# A nanobody against a bacterial sialidase

Target, an exo-alpha-sialidase from a Planctomycetaceae bacterium (possibly one domain): MNGPSIAGHATQVAVAWFTRPESRDPQVRLARSQDAGEHFGQVVTIDQERPLGRPAVAVLSDGSAFVCWLRRAAGHSELCAARVVEEGRIATQWTLATVSAGRASGFPRVTADGLAAIVCWTNGNAPDSTVRAVRVSFAR

Starting nanobody: EVQLQASGGGLVQAGGSLRLSCAASRSISSSISMGWYRQAPGKQRELVASISSSGSTLYPDSVKGRFAISRDNAENTVYLQMNSLKPEDTAVYYCNTHYPGGRQFWGQGTQVTVSS

Predicted complex (target, then binder):
Amino acid sequence: MNGPSIAGHATQVAVAWFTRPESRDPQVRLARSQDAGEHFGQVVTIDQERPLGRPAVAVLSDGSAFVCWLRRAAGHSELCAARVVEEGRIATQWTLATVSAGRASGFPRVTADGLAAIVCWTNGNAPDSTVRAVRVSFAR
Amino acid sequence: EVQLQASGGGLVQAGGSLRLSCAASRSISSSISMGWYRQAPGKQRELVASISSSGSTLYPDSVKGRFAISRDNAENTVYLQMNSLKPEDTAVYYCNTHYPGGRQFWGQGTQVTVSS
Repeated sequence: MNGPSIAGHATQVAVAWFTRPESRDPQVRLARSQDAGEHFGQVVTIDQERPLGRPAVAVLSDGSAFVCWLRRAAGHSELCAARVVEEGRIATQWTLATVSAGRASGFPRVTADGLAAIVCWTNGNAPDSTVRAVRVSFAR
Repeated sequence: EVQLQASGGGLVQAGGSLRLSCAASRSISSSISMGWYRQAPGKQRELVASISSSGSTLYPDSVKGRFAISRDNAENTVYLQMNSLKPEDTAVYYCNTHYPGGRQFWGQGTQVTVSS
């Protein structure tokens, strides 16, 4: 269950997806459009170090893309995030949270509020699973 | 690979200050970002501060205005200045670095304990 994620702001569109290229190396990729999805620019490989996928993307008010996804770690998962700016450059990247292992954990969603991203995800297994949320703000 | 050595933790009274250091075994100028994270008992690891190669910083609201991250590329070291410490800041603090392509490296943690 690793479908793509799409978001837009004005004419800026971003798509993030999980893929296994022909060599079976899993990747999280992103592409951006400045013309409302008519043409997409260069594909950016965000993560090729065995990500688990589940990408979620938002487009901030400056047209940059905020993407988050899961990657495997020993005994748990990490919720990673990056901000991608013009020409596919990754301006910053960090680990947003650790998430317990399990199929019910780590379903991230993100929305934009100006130059901020609001990210939520699931953590834990039933019946004690919770939803976590965080706001990430960027300077102009 | 990159090895990170975090240091500077300890016991401090509420209202006090500590400065953490994280030394990298290789150049940090080619990293996308470096950051500090913390994990309290029974809690998930959370971001405390991040600094990009261009010097842009991120902080969660819980520490904004009290903590400051900085980097010294000549010394391959990133610092976390923690002021106005509260008992809620008690945790193991970890440093981390991210490189292009999804490569990342974690340091060993350093304990910070804030007594009331």

The site consists largely of target strands, notably Ile90 to Thr95, with Gln48 and Glu49 in a nearby loop. The nanobody meets it with its three CDR loops and part of its framework. Numbering is sequential along each chain and follows no antibody scheme.

All structures and binding effects here are computed predictions, not experimental measurements. Each variant changes binder residues in the best design so far, called the reference.

## The strand around target Gln93

With Ser33Asn and His98Gln, does the variant hold the target as well as before?

Prediction: No, it holds less well. Binder Ser33 hydrogen-bonds to the target's Gln93 backbone, whereas Asn33 bonds to target Thr92. Gln98 keeps the histidine's packing on target Gln93 and Trp94 and adds hydrogen bonds, but binder Ile32 loses target Thr92. The new polar contacts apparently fail to repay these losses.

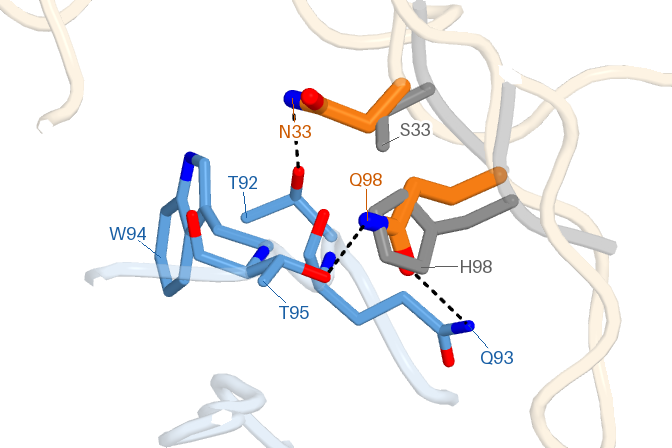
His98Gln and Ser33Asn beside target Thr92 to Thr95, with old side chains gray, new ones orange and target residues blue. Only one of the repeated predictions is pictured each time, with dashes for its possible hydrogen bonds; the discussion ignores those that don't recur across predictions.

Would Ser50Lys with Arg103Lys make a stronger or weaker binder?

Prediction: Much weaker, with no reliable placement on the target. Ser50, in CDR2, only grazes target Thr92 and Gln93, while Arg103, in CDR3, rests against target Glu49. Position 103 keeps its charge, so the new charge at 50 seems the likelier problem.

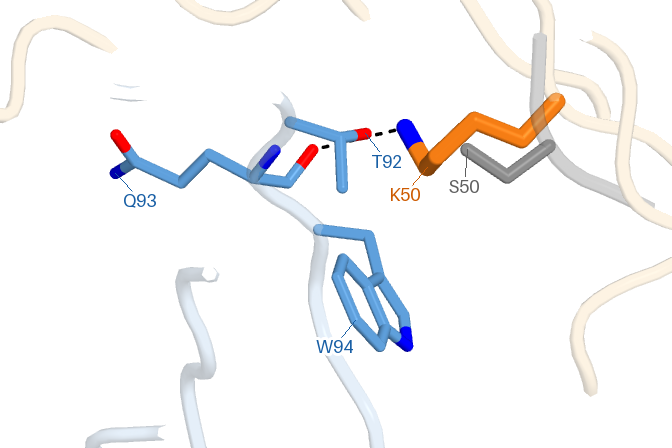
Ser50Lys near target Thr92, Gln93 and Trp94.

Good or bad for binding: Ser50Asp, Asn96Ser and Arg103Tyr?

Prediction: Very bad; the model finds no convincing complex. Binder Asn96 has no consistent target contact to lose. The other changes put a negative charge at 50 and remove a positive one beside target Glu49, and either could hurt.

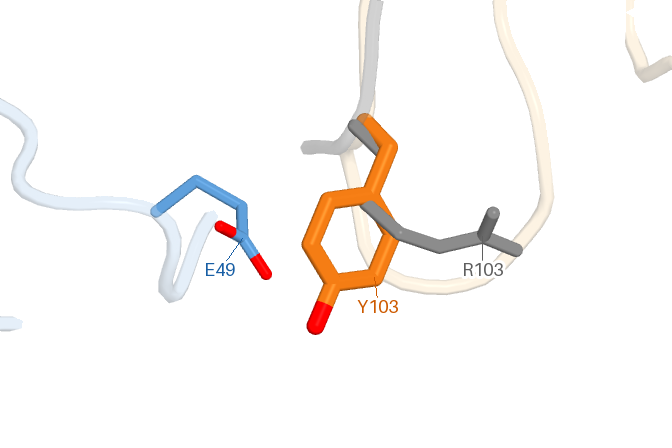
Arg103Tyr near target Glu49, overlaid on the reference pose.

## CDR3 and its neighbors

Are His98Ile, Gly101Leu and Arg103Lys together neutral for binding?

Prediction: No, they are highly beneficial, and this variant becomes the reference. Leu101 keeps the glycine's backbone hydrogen bond with target Gln48 and adds packing against target Thr45 and Gln48. Ile98 still lies on target Gln93 and Trp94, and Lys103 on target Glu49. The leucine's added nonpolar surface is a plausible cause, though no change is isolated.

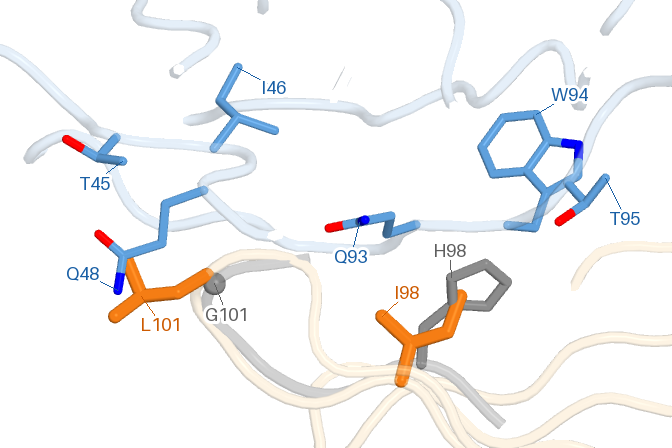
Gly101Leu and His98Ile with target Thr45, Ile46, Gln48 and Gln93 to Thr95.

Does the Ser50His, Gln104Val variant grip the target as well as the reference?

Prediction: No, far less well, and its position becomes uncertain. Valine cannot make the hydrogen bonds from binder Gln104 to target Glu78 and Thr95. Histidine also brings a polar ring to position 50, where serine hardly reaches the target.

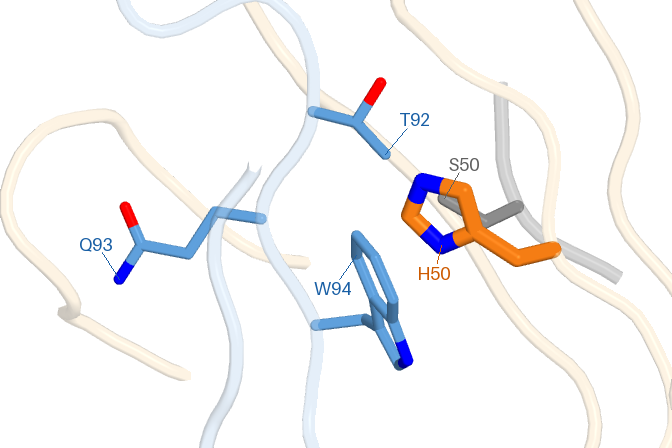
Ser50His near target Thr92, Gln93 and Trp94.

Do Ile32Val, Leu58Ile and Gly102Thr give a stronger or weaker binder?

Prediction: Neither; it is comparable, and the reference stays. Val32 keeps target Ile90 and Thr92 but loses Gln93, and Ile58 keeps target Trp94 but loses Phe138. Gly102 bonds through its backbone to target Ile46 and Arg71. Thr102 still bonds to Ile46, packs against target Asp47 and Arg71, and bonds to target Gln93. Gains and losses may cancel.

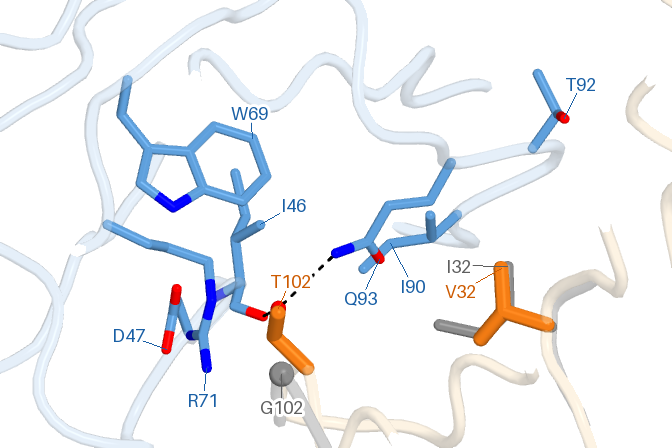
Gly102Thr and Ile32Val among target Ile46, Asp47, Arg71, Ile90, Thr92 and Gln93.

Are Ile32Leu and Leu101Asn good or bad for binding?

Prediction: Very bad, leaving no dependable pose. Asparagine puts a polar amide where binder Leu101 covers target Thr45 and Gln48. Leu32 branches differently from isoleucine, which could spoil the fit against target Ile90, Thr92 and Gln93.

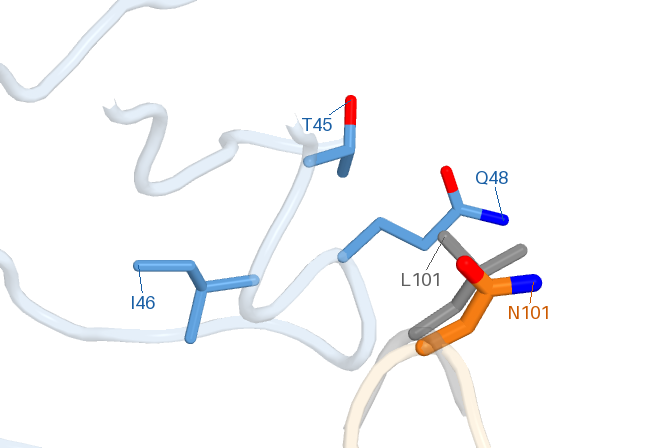
Leu101Asn beside target Thr45, Ile46 and Gln48.

Is the combination of Ile32Ser, Leu101Gly and Lys103Arg neutral?

Prediction: No, it is strongly detrimental. Ser32 has no lasting contact where isoleucine rests on the target's strand. Gly101 keeps the backbone bond to target Gln48 but loses the packing, and binder Gly102 loses its bond to target Ile46. Arg103 still meets target Glu49, and binder Ser33 and Tyr99 gain contacts with target Gln93. Lost nonpolar packing probably outweighs those gains.

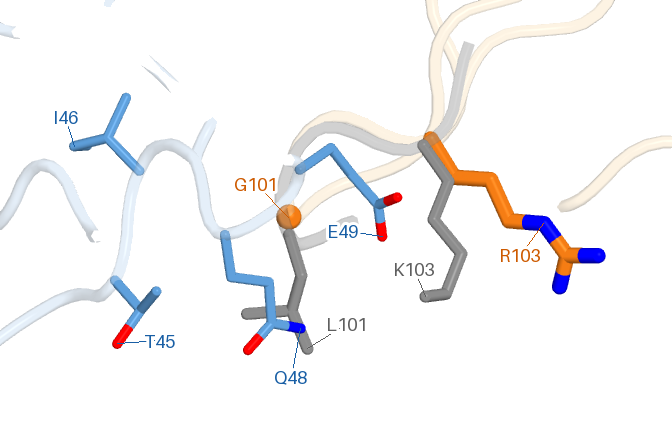
Leu101Gly and Lys103Arg with target Thr45, Ile46, Gln48 and Glu49.

## Around target Trp94

After Ile32Leu, Leu58Arg and Gly102Arg, does the nanobody hold on as well?

Prediction: No, much less well, with no trustworthy docking. Arg58 replaces a leucine lying on aromatic target Trp94 and Phe138, and Arg102 brings bulk and like charge toward target Arg71. Leu32 again appears in a poor variant, so the cause remains open.

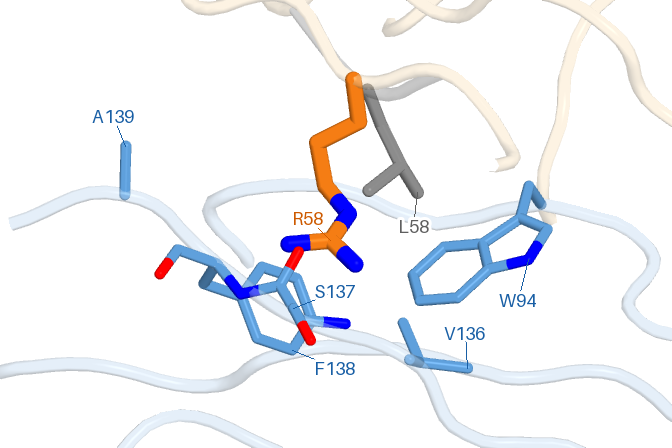
Leu58Arg near target Trp94 and Val136 to Ala139, overlaid on the reference pose.

Would you call the Ser50Leu, Ile98Val variant a stronger or weaker binder?

Prediction: Stronger, and it becomes the reference. Leu50 reaches target Trp94, whereas serine merely brushes target Thr92 and Gln93. The shorter Val98 keeps target Gln93 but gives up Trp94. An aliphatic side chain probably suits the tryptophan ring better than the charged or polar replacements tried at 50, although Val98 may contribute too.

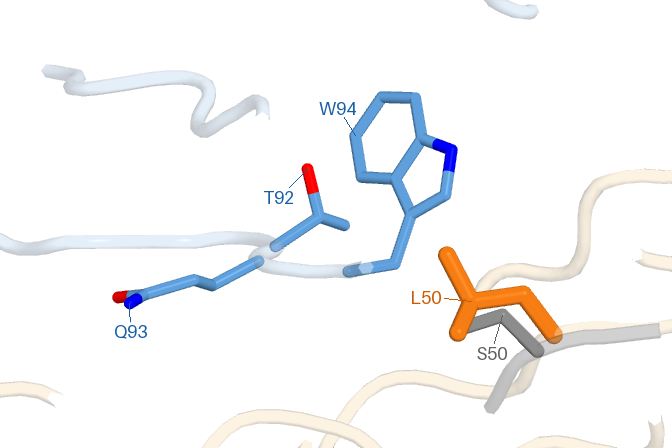
Ser50Leu beside target Thr92, Gln93 and Trp94.

Good or bad for binding: Ser33Ala with Val98Ile?

Prediction: Very bad; no clear binding mode emerges. Alanine lacks the hydroxyl with which binder Ser33 bonds to the target's Gln93 backbone. Ile98, also facing Gln93, belongs to the previous reference, which casts suspicion on Ala33, though isoleucine might now crowd binder Leu50.

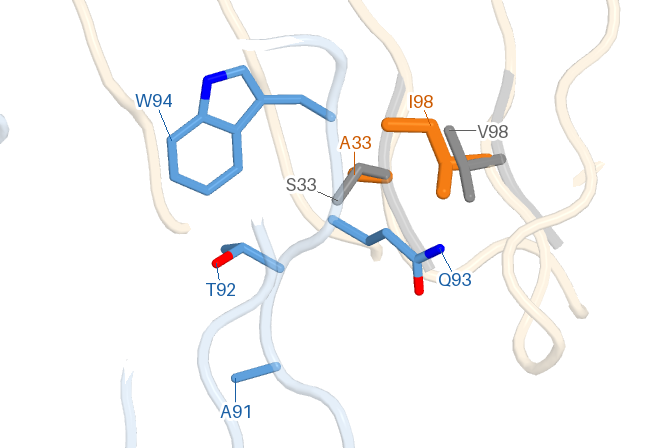
Ser33Ala and Val98Ile along target Ala91 to Trp94, overlaid on the reference pose.

## The patch at target Thr45 and Gln48

Do Ser52Ile, Leu101Ile and Gln104Tyr leave binding unchanged?

Prediction: No, they are highly detrimental, and the pose is unreliable. Ile52 adds bulk where binder Ser52 skims target Ala91 and Thr92. Ile101 branches closer to the backbone that bonds to target Gln48. Tyr104 replaces a glutamine that lies on target Arg71 and bonds to target Glu78. Any of these could disturb the fit.

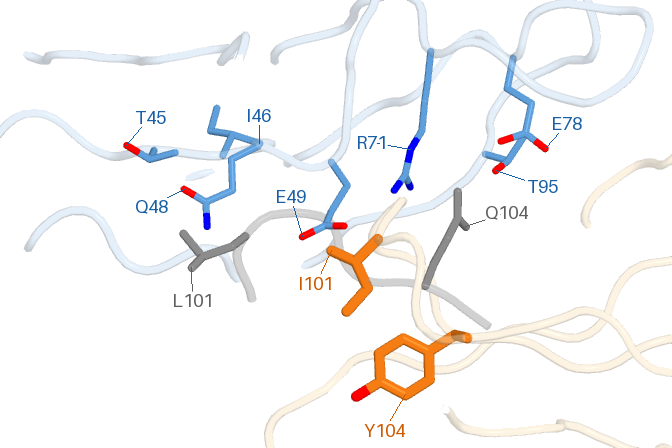
Leu101Ile and Gln104Tyr with target Thr45, Gln48, Arg71 and Glu78, overlaid on the reference pose.

Does a variant with Ser33Pro and Leu101Phe keep its hold?

Prediction: No, it binds far more weakly and cannot be placed with confidence. Proline removes the hydroxyl that bonds to target Gln93 and constrains CDR1. Phenylalanine is nonpolar like leucine, but its ring may fit poorly against target Thr45 and Gln48.

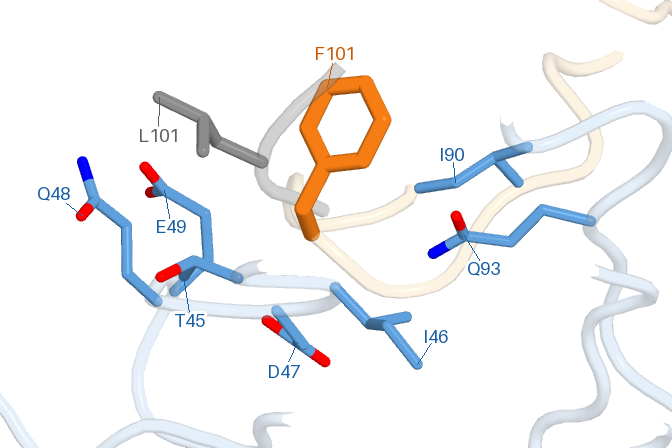
Leu101Phe near target Thr45 to Glu49, overlaid on the reference pose.

Stronger or weaker with Leu101Glu and Lys103Asn?

Prediction: Much weaker, without a credible complex. Glu101 swaps leucine's nonpolar packing for a negative charge near target Asp47 and Glu49, while Asn103 removes the positive charge beside Glu49. Both plausibly mismatch this acidic stretch.

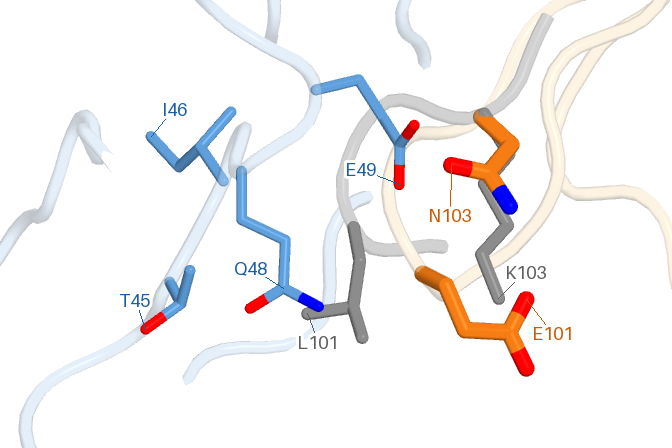
Leu101Glu and Lys103Asn near target Thr45, Ile46, Gln48 and Glu49, overlaid on the reference pose.

Are Ser33Arg, Leu58Val and Leu101Tyr good or bad for binding?

Prediction: Very bad, with the binder's placement in doubt. Arginine is far longer than the serine that bonds to target Gln93. Valine shortens position 58's reach toward target Trp94 and Val136, and tyrosine puts a large ring by target Thr45 and Gln48. Their separate effects are unknown.

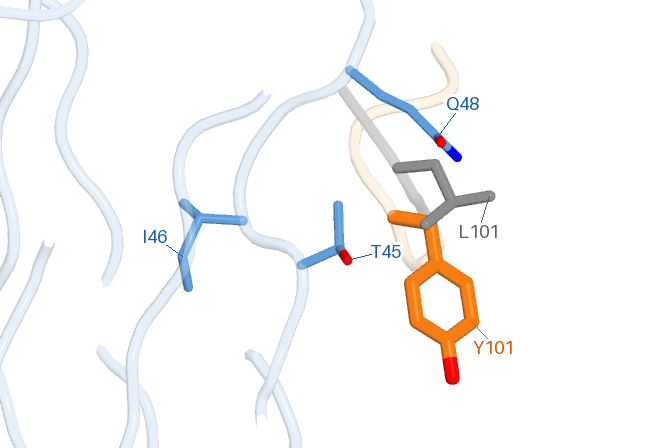
Leu101Tyr beside target Thr45, Ile46 and Gln48.

## The CDR2 face

Are Leu50Arg, Ser52Gly and Leu58Asn neutral for binding?

Prediction: No, they are severely detrimental, and no pose is convincing. Both leucines rest on target Trp94, and Leu58 also touches target Val136. Charged and polar replacements probably undo this hydrophobic cluster. Gly52 gives up only a marginal contact with target Ala91 and Thr92, but may loosen the loop.

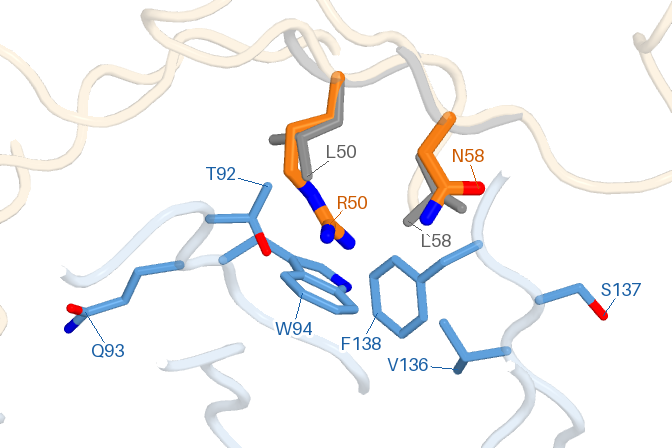
Leu50Arg and Leu58Asn near target Trp94 and Val136 to Phe138, overlaid on the reference pose.

## What this target wants

The best design carries Ser50Leu, His98Val, Gly101Leu and Arg103Lys. It has a confidently modelled interface and is predicted to bind far better than the starting nanobody.

Its sequence: EVQLQASGGGLVQAGGSLRLSCAASRSISSSISMGWYRQAPGKQRELVALISSSGSTLYPDSVKGRFAISRDNAENTVYLQMNSLKPEDTAVYYCNTVYPLGKQFWGQGTQVTVSS

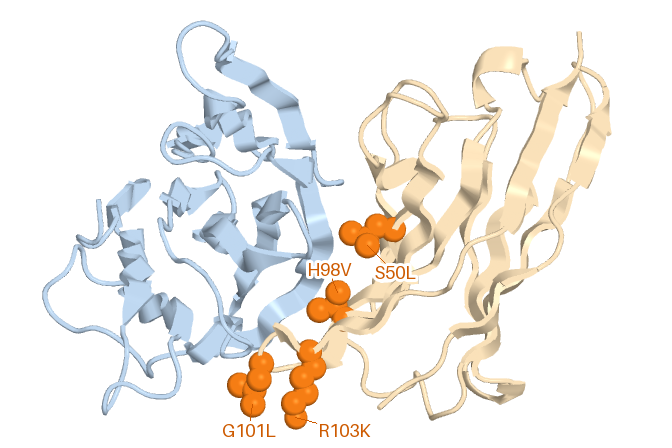
The final complex, with the target pale blue, the binder pale orange and side chains that differ from the start as orange spheres.

The predictions favor aliphatic side chains at the binder's main packing positions: Leu50 and Leu58 on target Trp94, Ile32 on target Ile90 and Thr92, Val98 on target Gln93, and Leu101 on target Thr45 and Gln48.

They also favor keeping the binder's polar contacts: Ser33 to the target's Gln93 backbone, Gln104 to target Glu78, a positive residue at 103 beside target Glu49, and the backbone of 101 and 102 paired with target Gln48 and Ile46. The binder's framework helps too, with Tyr37 bonding to target Thr95, Gln44 to target Thr98, and Arg45 forming a salt bridge with target Glu78.

The predictions argue against charged or bulky polar residues at binder positions 50 and 58, and against replacing Ser33, Leu101 or Gln104. Val32, Ile58 and Thr102 are tolerated together without a gain. Because every variant combines changes, these preferences for individual positions remain inferences.